Side-chain swaps in a minibinder against an Lrp/AsnC family transcriptional regulator

The target was an Lrp/AsnC family transcriptional regulator from an Armatimonadota bacterium.

Target sequence: MERQILTILEQDARTPASKIAVMLGKSEQVIVNAIEEMQKRGIIRHYKTIVDWDKAGKERVFAFIDVRVTPRKGVGYDEIAREIYKYDAVHSVFLVSGDFDLRVVVEGKTMQEVAFFVAEKLSNLEGVLSTRTNFLLKKYKDGGDIFDDTGEDYRLAVAP

Starting binder sequence: QKTIEEQKQKIKNLIDVRDSLIEMLKSGKLSKYDREQIKKVLKEIEEFIKEAKEELEKMIKKAQ

Co-folded model of the target and the binder:
């Protein structure tokens, strides 16, 4: 039951508890109580709105930063990651497999702001060996959400 | 001595970003707008590297 509720809310967090109750064959109060309990346990952390900021007219620049680190003297990947995520400009930090250790996503107003954040803040952290920067040029799909209108066929709306 | 090493690290950090920008410009993926923005940032980074190297030379000379 809990995972079924979570699946519904992940698709549409505004789904009323009354509708979830009908979908799952439960009472509305059972659904309300389950959601509240999952919030208390931290299974449901919070709700967010998925915004297409390009359409809303706010320019944002993102970069993916590959970070190679040198763990030493009890300073592991977790400690370096914690120092990185303290910066407001840092949108995401992931420990990854492969040729680099951390994948960092940085947000800024301009490519200049992001590039200098990397050079002056991120690269200067103790344990950071090297960085490689790649700007986000176009977002097609992110977190299961499609942001690419050019793949949609709007002509279907006029055919019928 | 510590300041000299900090300046060397600053130059290395700027070079890492410069090399990333140069690699981006080799891509066929850039729109005209993105290419112009990356070229602008690259020019600024190269100017900062030049200034940082000149400052490093002054630091080394003063320490002698």

All structures and outcomes described here were predicted by computation, and none was measured in an experiment.

1. V41Y was predicted to weaken binding greatly relative to the starting design, which served as the parent. V41, in the binder's second helix, had rested against target M111 and Q112. With tyrosine there, the model could not place the binder reliably, so no new contacts could be assigned. A site that suited a compact valine probably lacked room for a phenol ring. The swap was discarded.

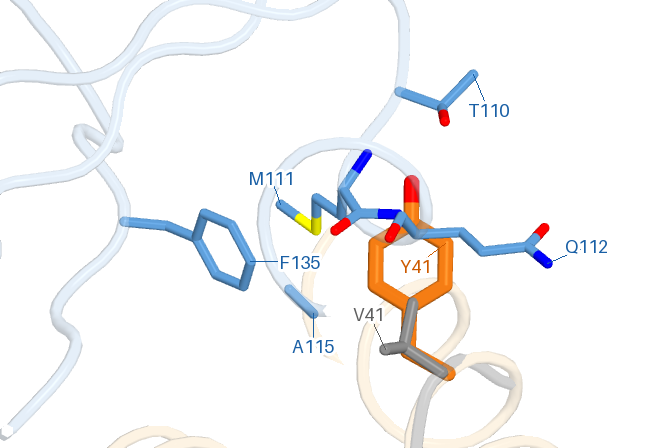
V41Y laid onto the parent's pose near target M111, Q112, A115 and F135, with the old side chain gray, the new one orange and target residues blue. Each close-up shows one of several predicted models, with close polar atoms joined by dashes; only those that persist from model to model count as bonds in the text.

2. Q37K gave a poorer predicted binder and was not kept. Q37, one turn before V41 on the second helix, only grazed target M111, and lysine did the same. The contacts therefore did not explain the loss, although a positive charge may have been less welcome than a neutral amide beside the nonpolar methionine.

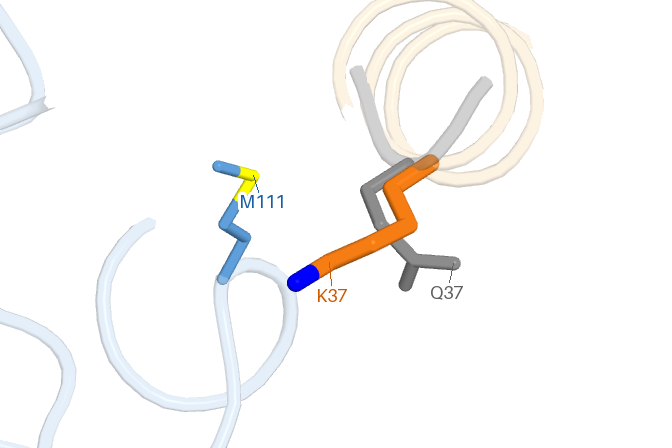
Q37K beside target M111.

3. L21W made the binder less likely to bind, by the model. L21, in the first helix, had made only marginal contact with target F135. Tryptophan lay against F135 and also reached target M111 and A115, but binder M24 lost its contact with target N134. The indole may have gained its reach at the expense of the fit nearby. Leucine was retained.

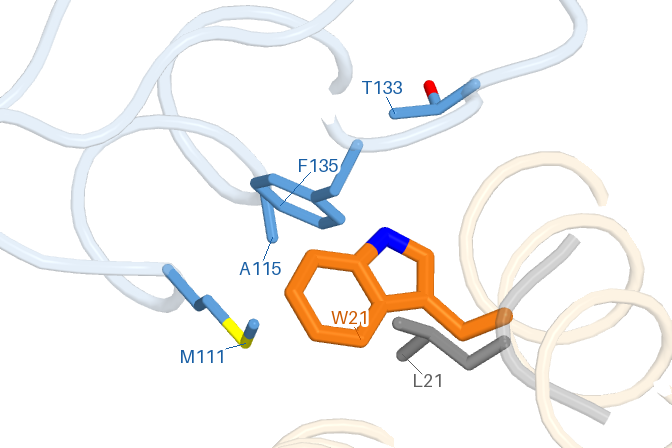
L21W among target M111, A115, T133 and F135.

4. V41R produced a much poorer predicted binder and was dropped. In place of valine's contacts with target M111 and Q112, the variant yielded no dependable arrangement of the complex. Arginine and tyrosine differ in charge and flexibility, but both are far larger than valine, which pointed to limited space as the shared problem.

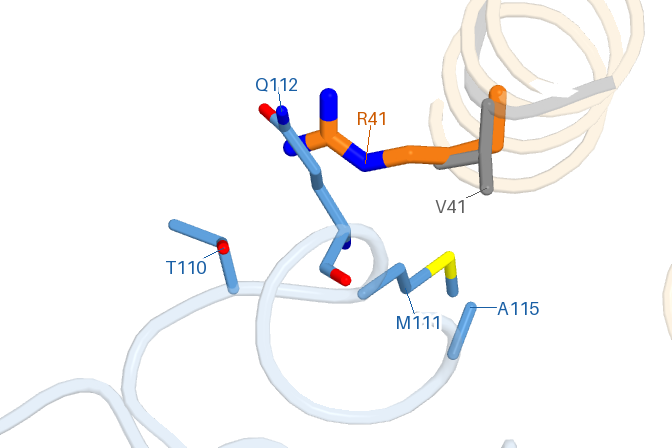
V41R laid onto the parent's pose near target T110, M111, Q112 and A115.

5. M24F was predicted to weaken binding, and the parent stood. M24, late in the first helix, had lain along target strand residues T133, N134 and F135. Phenylalanine kept F135 but exchanged the others for target M111 and L137. Elsewhere, binder K29 replaced L30 against L137, while binder V41 lost M111 and binder E44 no longer rested against target Q112. The rigid ring seemed unable to follow the strand as methionine had, disturbing the second helix's contacts too.

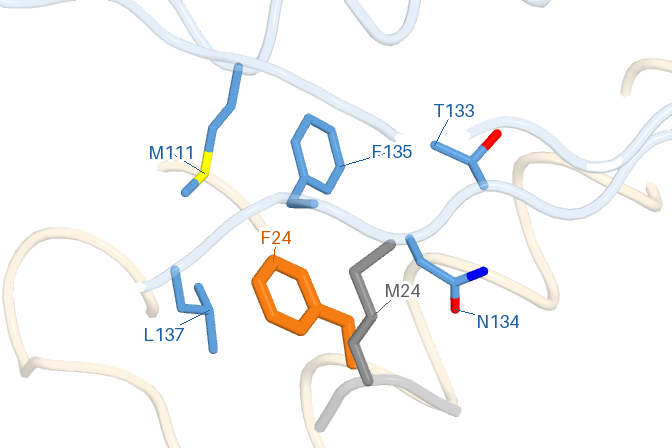
M24F with target M111, T133, N134, F135 and L137.

6. E44T left predicted binding essentially unchanged and was not adopted. E44, on the second helix, had lain against target Q112 and formed a hydrogen bond with it. The shorter threonine gave up both interactions and touched target F116 instead. Either the hydrogen bond contributed little, as is common for polar pairs that compete with water, or the new contact offset its loss.

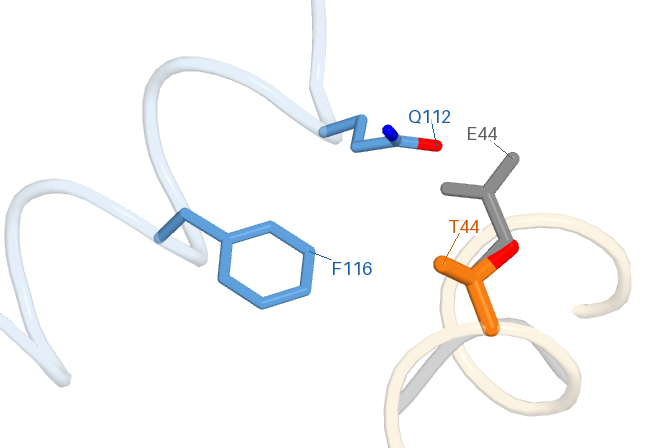
E44T near target Q112 and F116.

7. With D16H, the design became a poorer predicted binder. D16, in the first helix, had brushed target strand residues S130 and T131, whereas histidine sat more firmly against S130 alone. Closer contact thus brought no benefit, and the contacts gave no clear cause for the decline. The smaller, charged aspartate may simply have suited this polar stretch better, and it stayed.

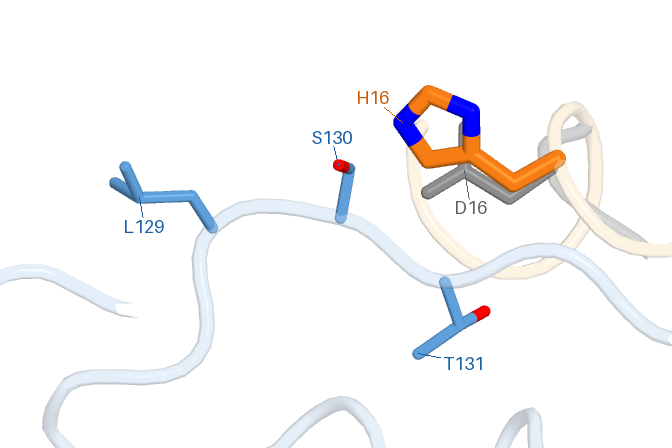
D16H alongside target L129, S130 and T131.

8. For E44R, the predicted binding was about that of the parent. Like threonine, arginine lost the interactions with target Q112 and leaned on target F116. That even a charge reversal was tolerated suggested that the interface did not depend on an acid at binder position 44. The swap was not carried forward.

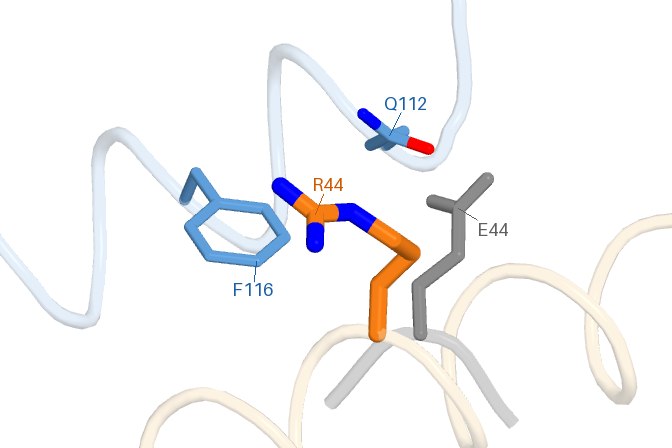
E44R near target Q112 and F116.

9. E44I was neither more nor less likely to bind, by the model, and glutamate remained. Isoleucine could not form the hydrogen bond, but it stayed against target Q112 and added target F116. Binder I45 lost its own contact with F116, and binder D16 settled against target T131. Contact with F116 therefore seemed to be redistributed rather than improved. Acidic, basic, small polar and nonpolar side chains had all performed alike here.

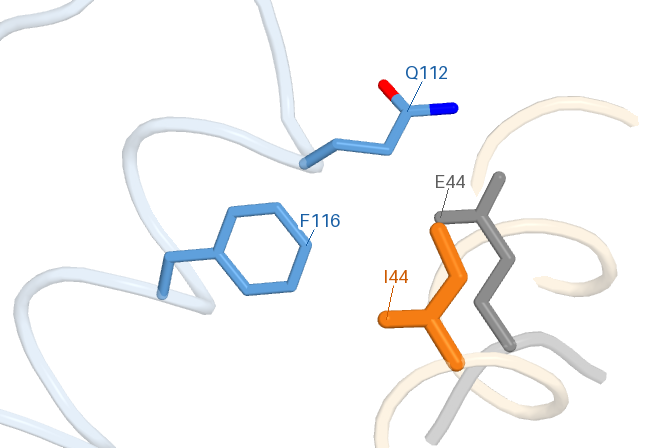
E44I with target Q112 and F116.

10. M24P was predicted to weaken binding severely and was rejected. Methionine had spanned target T133, N134 and F135, but with proline no trustworthy complex emerged. Proline lacks both methionine's reach and the backbone NH needed for helical hydrogen bonding, so it may have distorted the first helix as well as vacating the site. Together with M24F, this suggested a preference for a long, flexible side chain.

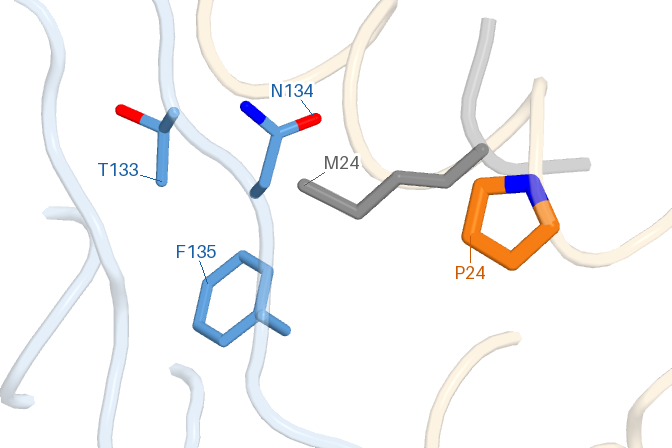
M24P opposite target T133, N134 and F135.

11. S20A left the design far less likely to bind, by the model. S20, in the first helix, had sat against target T133 and formed a hydrogen bond to its backbone. Alanine removed only the hydroxyl, yet the binder's placement became uncertain. Because alanine favors helices and adds no bulk, the missing hydrogen bond was the likeliest cause. Serine was kept.

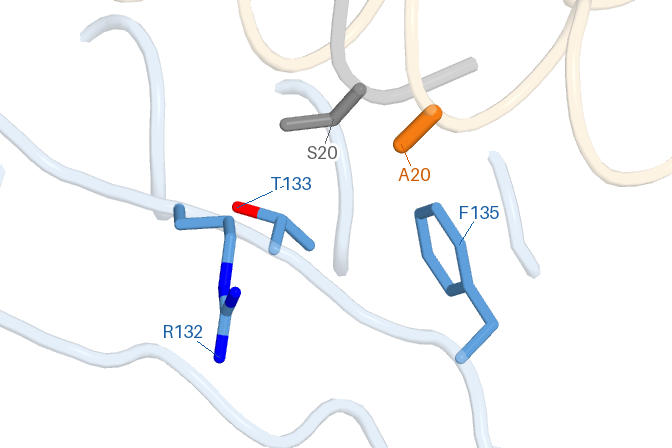
S20A beside target R132, T133 and F135.

12. Q37F yielded a much poorer predicted binder and was set aside. Glutamine had been only lightly in touch with target M111, and the variant could not be positioned with confidence. So slight an original contact did not explain so large an effect. Since lysine had also cost something, the position seemed to favor a neutral polar side chain over either a charge or an aromatic ring.

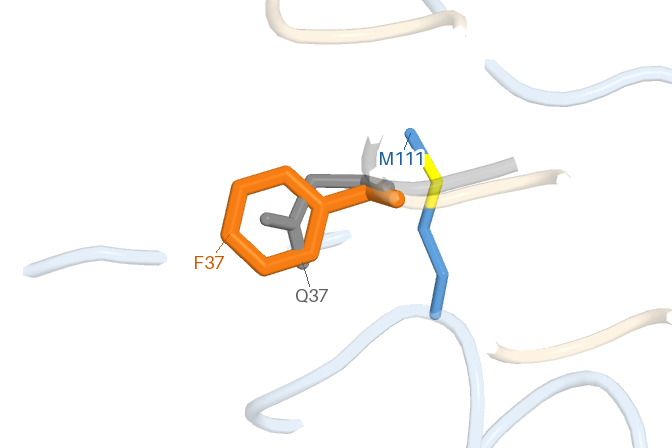
Q37F beside target M111.

13. Q9W made no appreciable difference to predicted binding. Q9, early in the first helix, had skimmed target S123 and N124, while tryptophan lay against target L129. This end of the interface apparently had room for a large ring but did not reward the added nonpolar contact. The parent was retained.

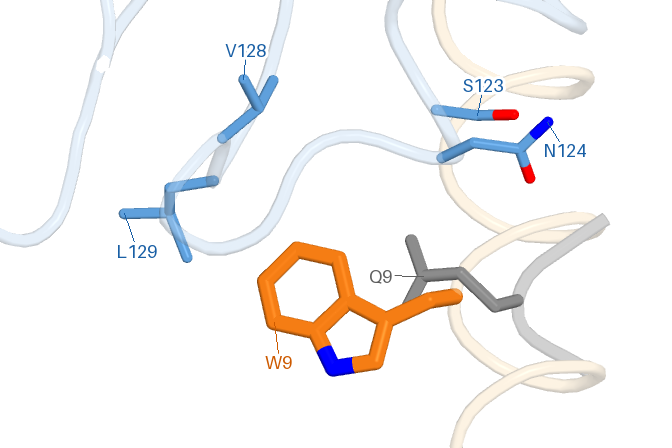
Q9W near target S123, N124, V128 and L129.

14. S20N was predicted to weaken binding sharply and was discarded. Serine's hydrogen bond to the backbone of target T133 gave way to a complex too uncertain to interpret. Asparagine can form hydrogen bonds, but it is larger and holds its polar atoms farther from the helix. Taken with S20A, the result implied that the site needed a polar group at the short reach of serine's hydroxyl.

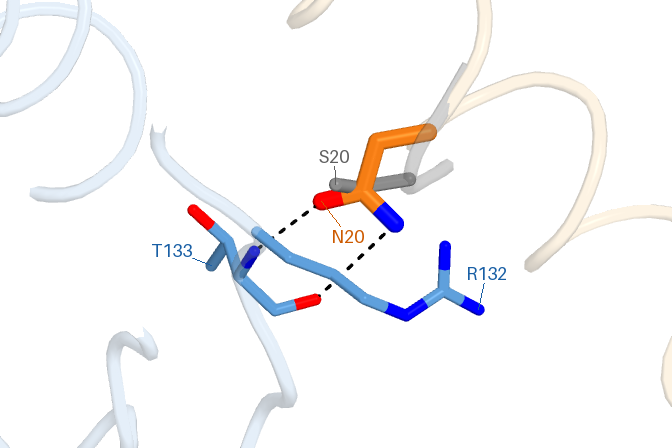
S20N beside target R132 and T133.

15. I38K was a poorer predicted binder than the parent. Both isoleucine and lysine at this second-helix position contacted target M111, but the binder moved on the target. Binder Q9 gained contact with target S123, and binder K10 reached target A119 and formed a salt bridge with target E120. Meanwhile binder N13, V17 and M24 lost target S123, A119 and N134, respectively. A charge beside the nonpolar M111 probably prompted the movement, and the new salt bridge did not make up for it. Isoleucine stayed.

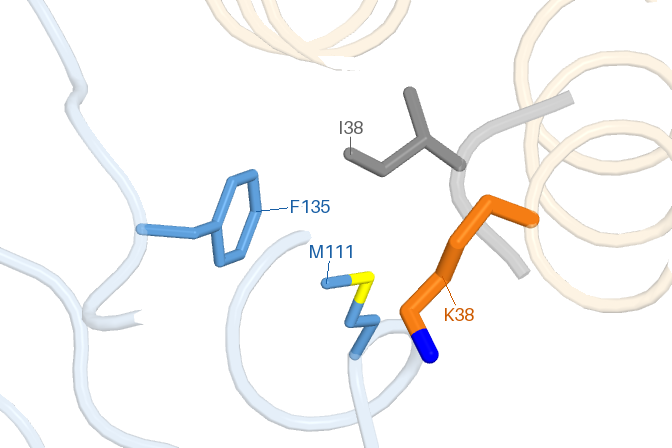
I38K with target M111 and F135.

16. L14I was predicted to strengthen binding, and this variant became the parent. Leucine, in the first helix, had rested on target helix residue A119, and isoleucine did likewise. The unchanged contacts did not account for the gain. The two side chains are isomers, so one possibility was that branching closer to the backbone fitted more snugly over the small alanine.

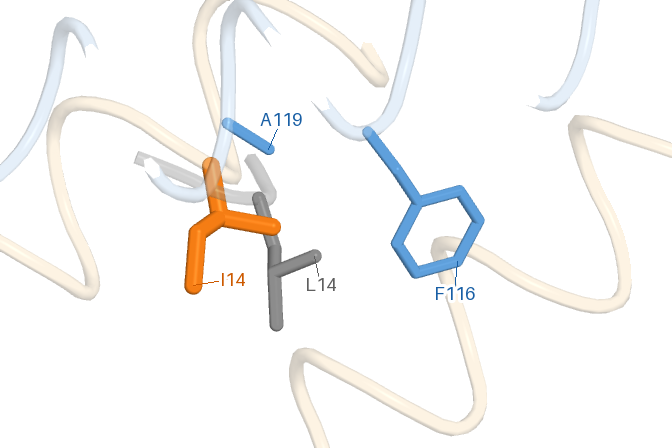
L14I next to target F116 and A119.

17. Y33F, made on the L14I parent, was an equivalent predicted binder. Neither tyrosine nor phenylalanine at this second-helix position made lasting contact with the target, consistent with the hydroxyl having no role at the interface. The swap was not kept, and the parent still carried L14I alone.

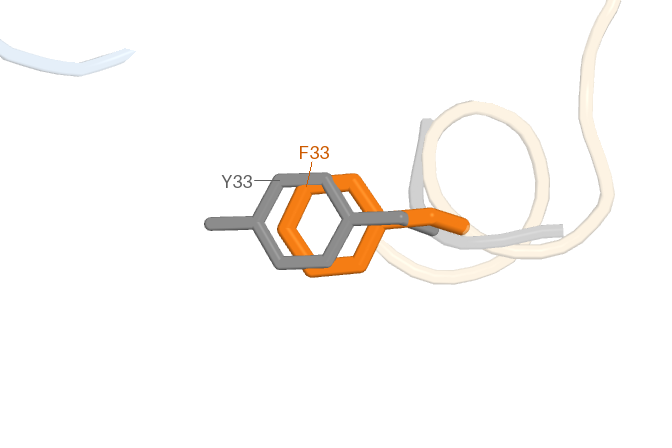
Y33F, with no target residue close enough to be drawn.

18. N13I gave a far better predicted binder than the L14I parent and was carried forward. In that parent, N13 of the first helix had lain against target S123 and formed a hydrogen bond to its backbone. Isoleucine surrendered the bond but kept the contact and extended to target V128, S130 and T131, while binder K10 also came against S123. The branched nonpolar side chain appeared to fill the space between the target's helix and its neighboring strand, which was evidently worth more than the hydrogen bond.

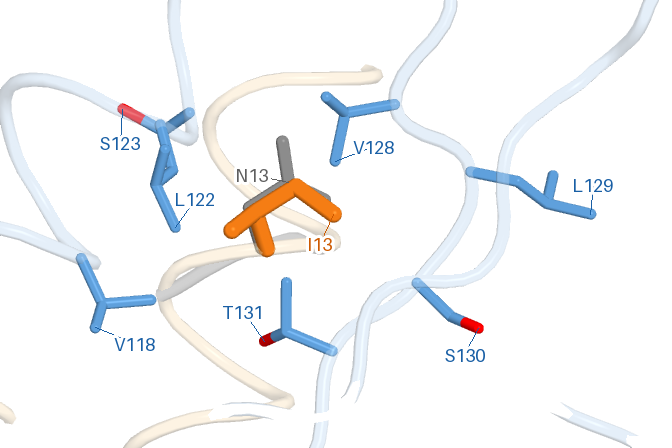
N13I among target V118, L122, S123, V128, L129, S130 and T131.

The best design overall was N13I/L14I, a far better predicted binder than the starting design, with a confidently modelled interface.

Final binder sequence: QKTIEEQKQKIKIIIDVRDSLIEMLKSGKLSKYDREQIKKVLKEIEEFIKEAKEELEKMIKKAQ

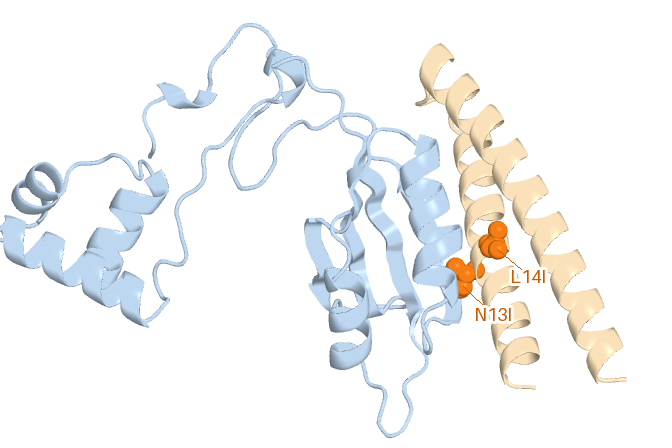
The whole final complex, with the target pale blue, the binder pale orange and the side chains changed by N13I/L14I shown as orange spheres.

On this target, the predictions favored a binder that covered both the helix from M111 to N124 and the adjacent strand from L129 to F135. Along the target's helix, they favored aliphatic side chains of moderate size: binder I13 between S123 and the strand, I14 and V17 at A119, and I38 and V41 at M111. Binder I45 and F48 covered target F116, and L30 met target L137, although these positions were not varied. Along the strand, the predictions favored a serine at binder position 20, bonded to the backbone of T133, and a flexible methionine at position 24 across T133 to F135. In the final model, binder Q9 also formed hydrogen bonds to the target backbone at V128 and L129, and binder D16 did so at T131.

Hydrogen bonds were not equally valuable: the one from binder S20 appeared essential, that from E44 dispensable, and that from N13 worth trading for nonpolar contact. Binder positions 9, 33 and 44 tolerated the swaps tried without gaining from them. The predictions disfavored large side chains at binder position 41, larger or more rigid rings in place of D16, L21, M24 or Q37, lysine at 37 or 38 beside target M111, proline at 24, and either alanine or asparagine at 20. Overall, they rewarded a close fit from modest side chains more than added bulk.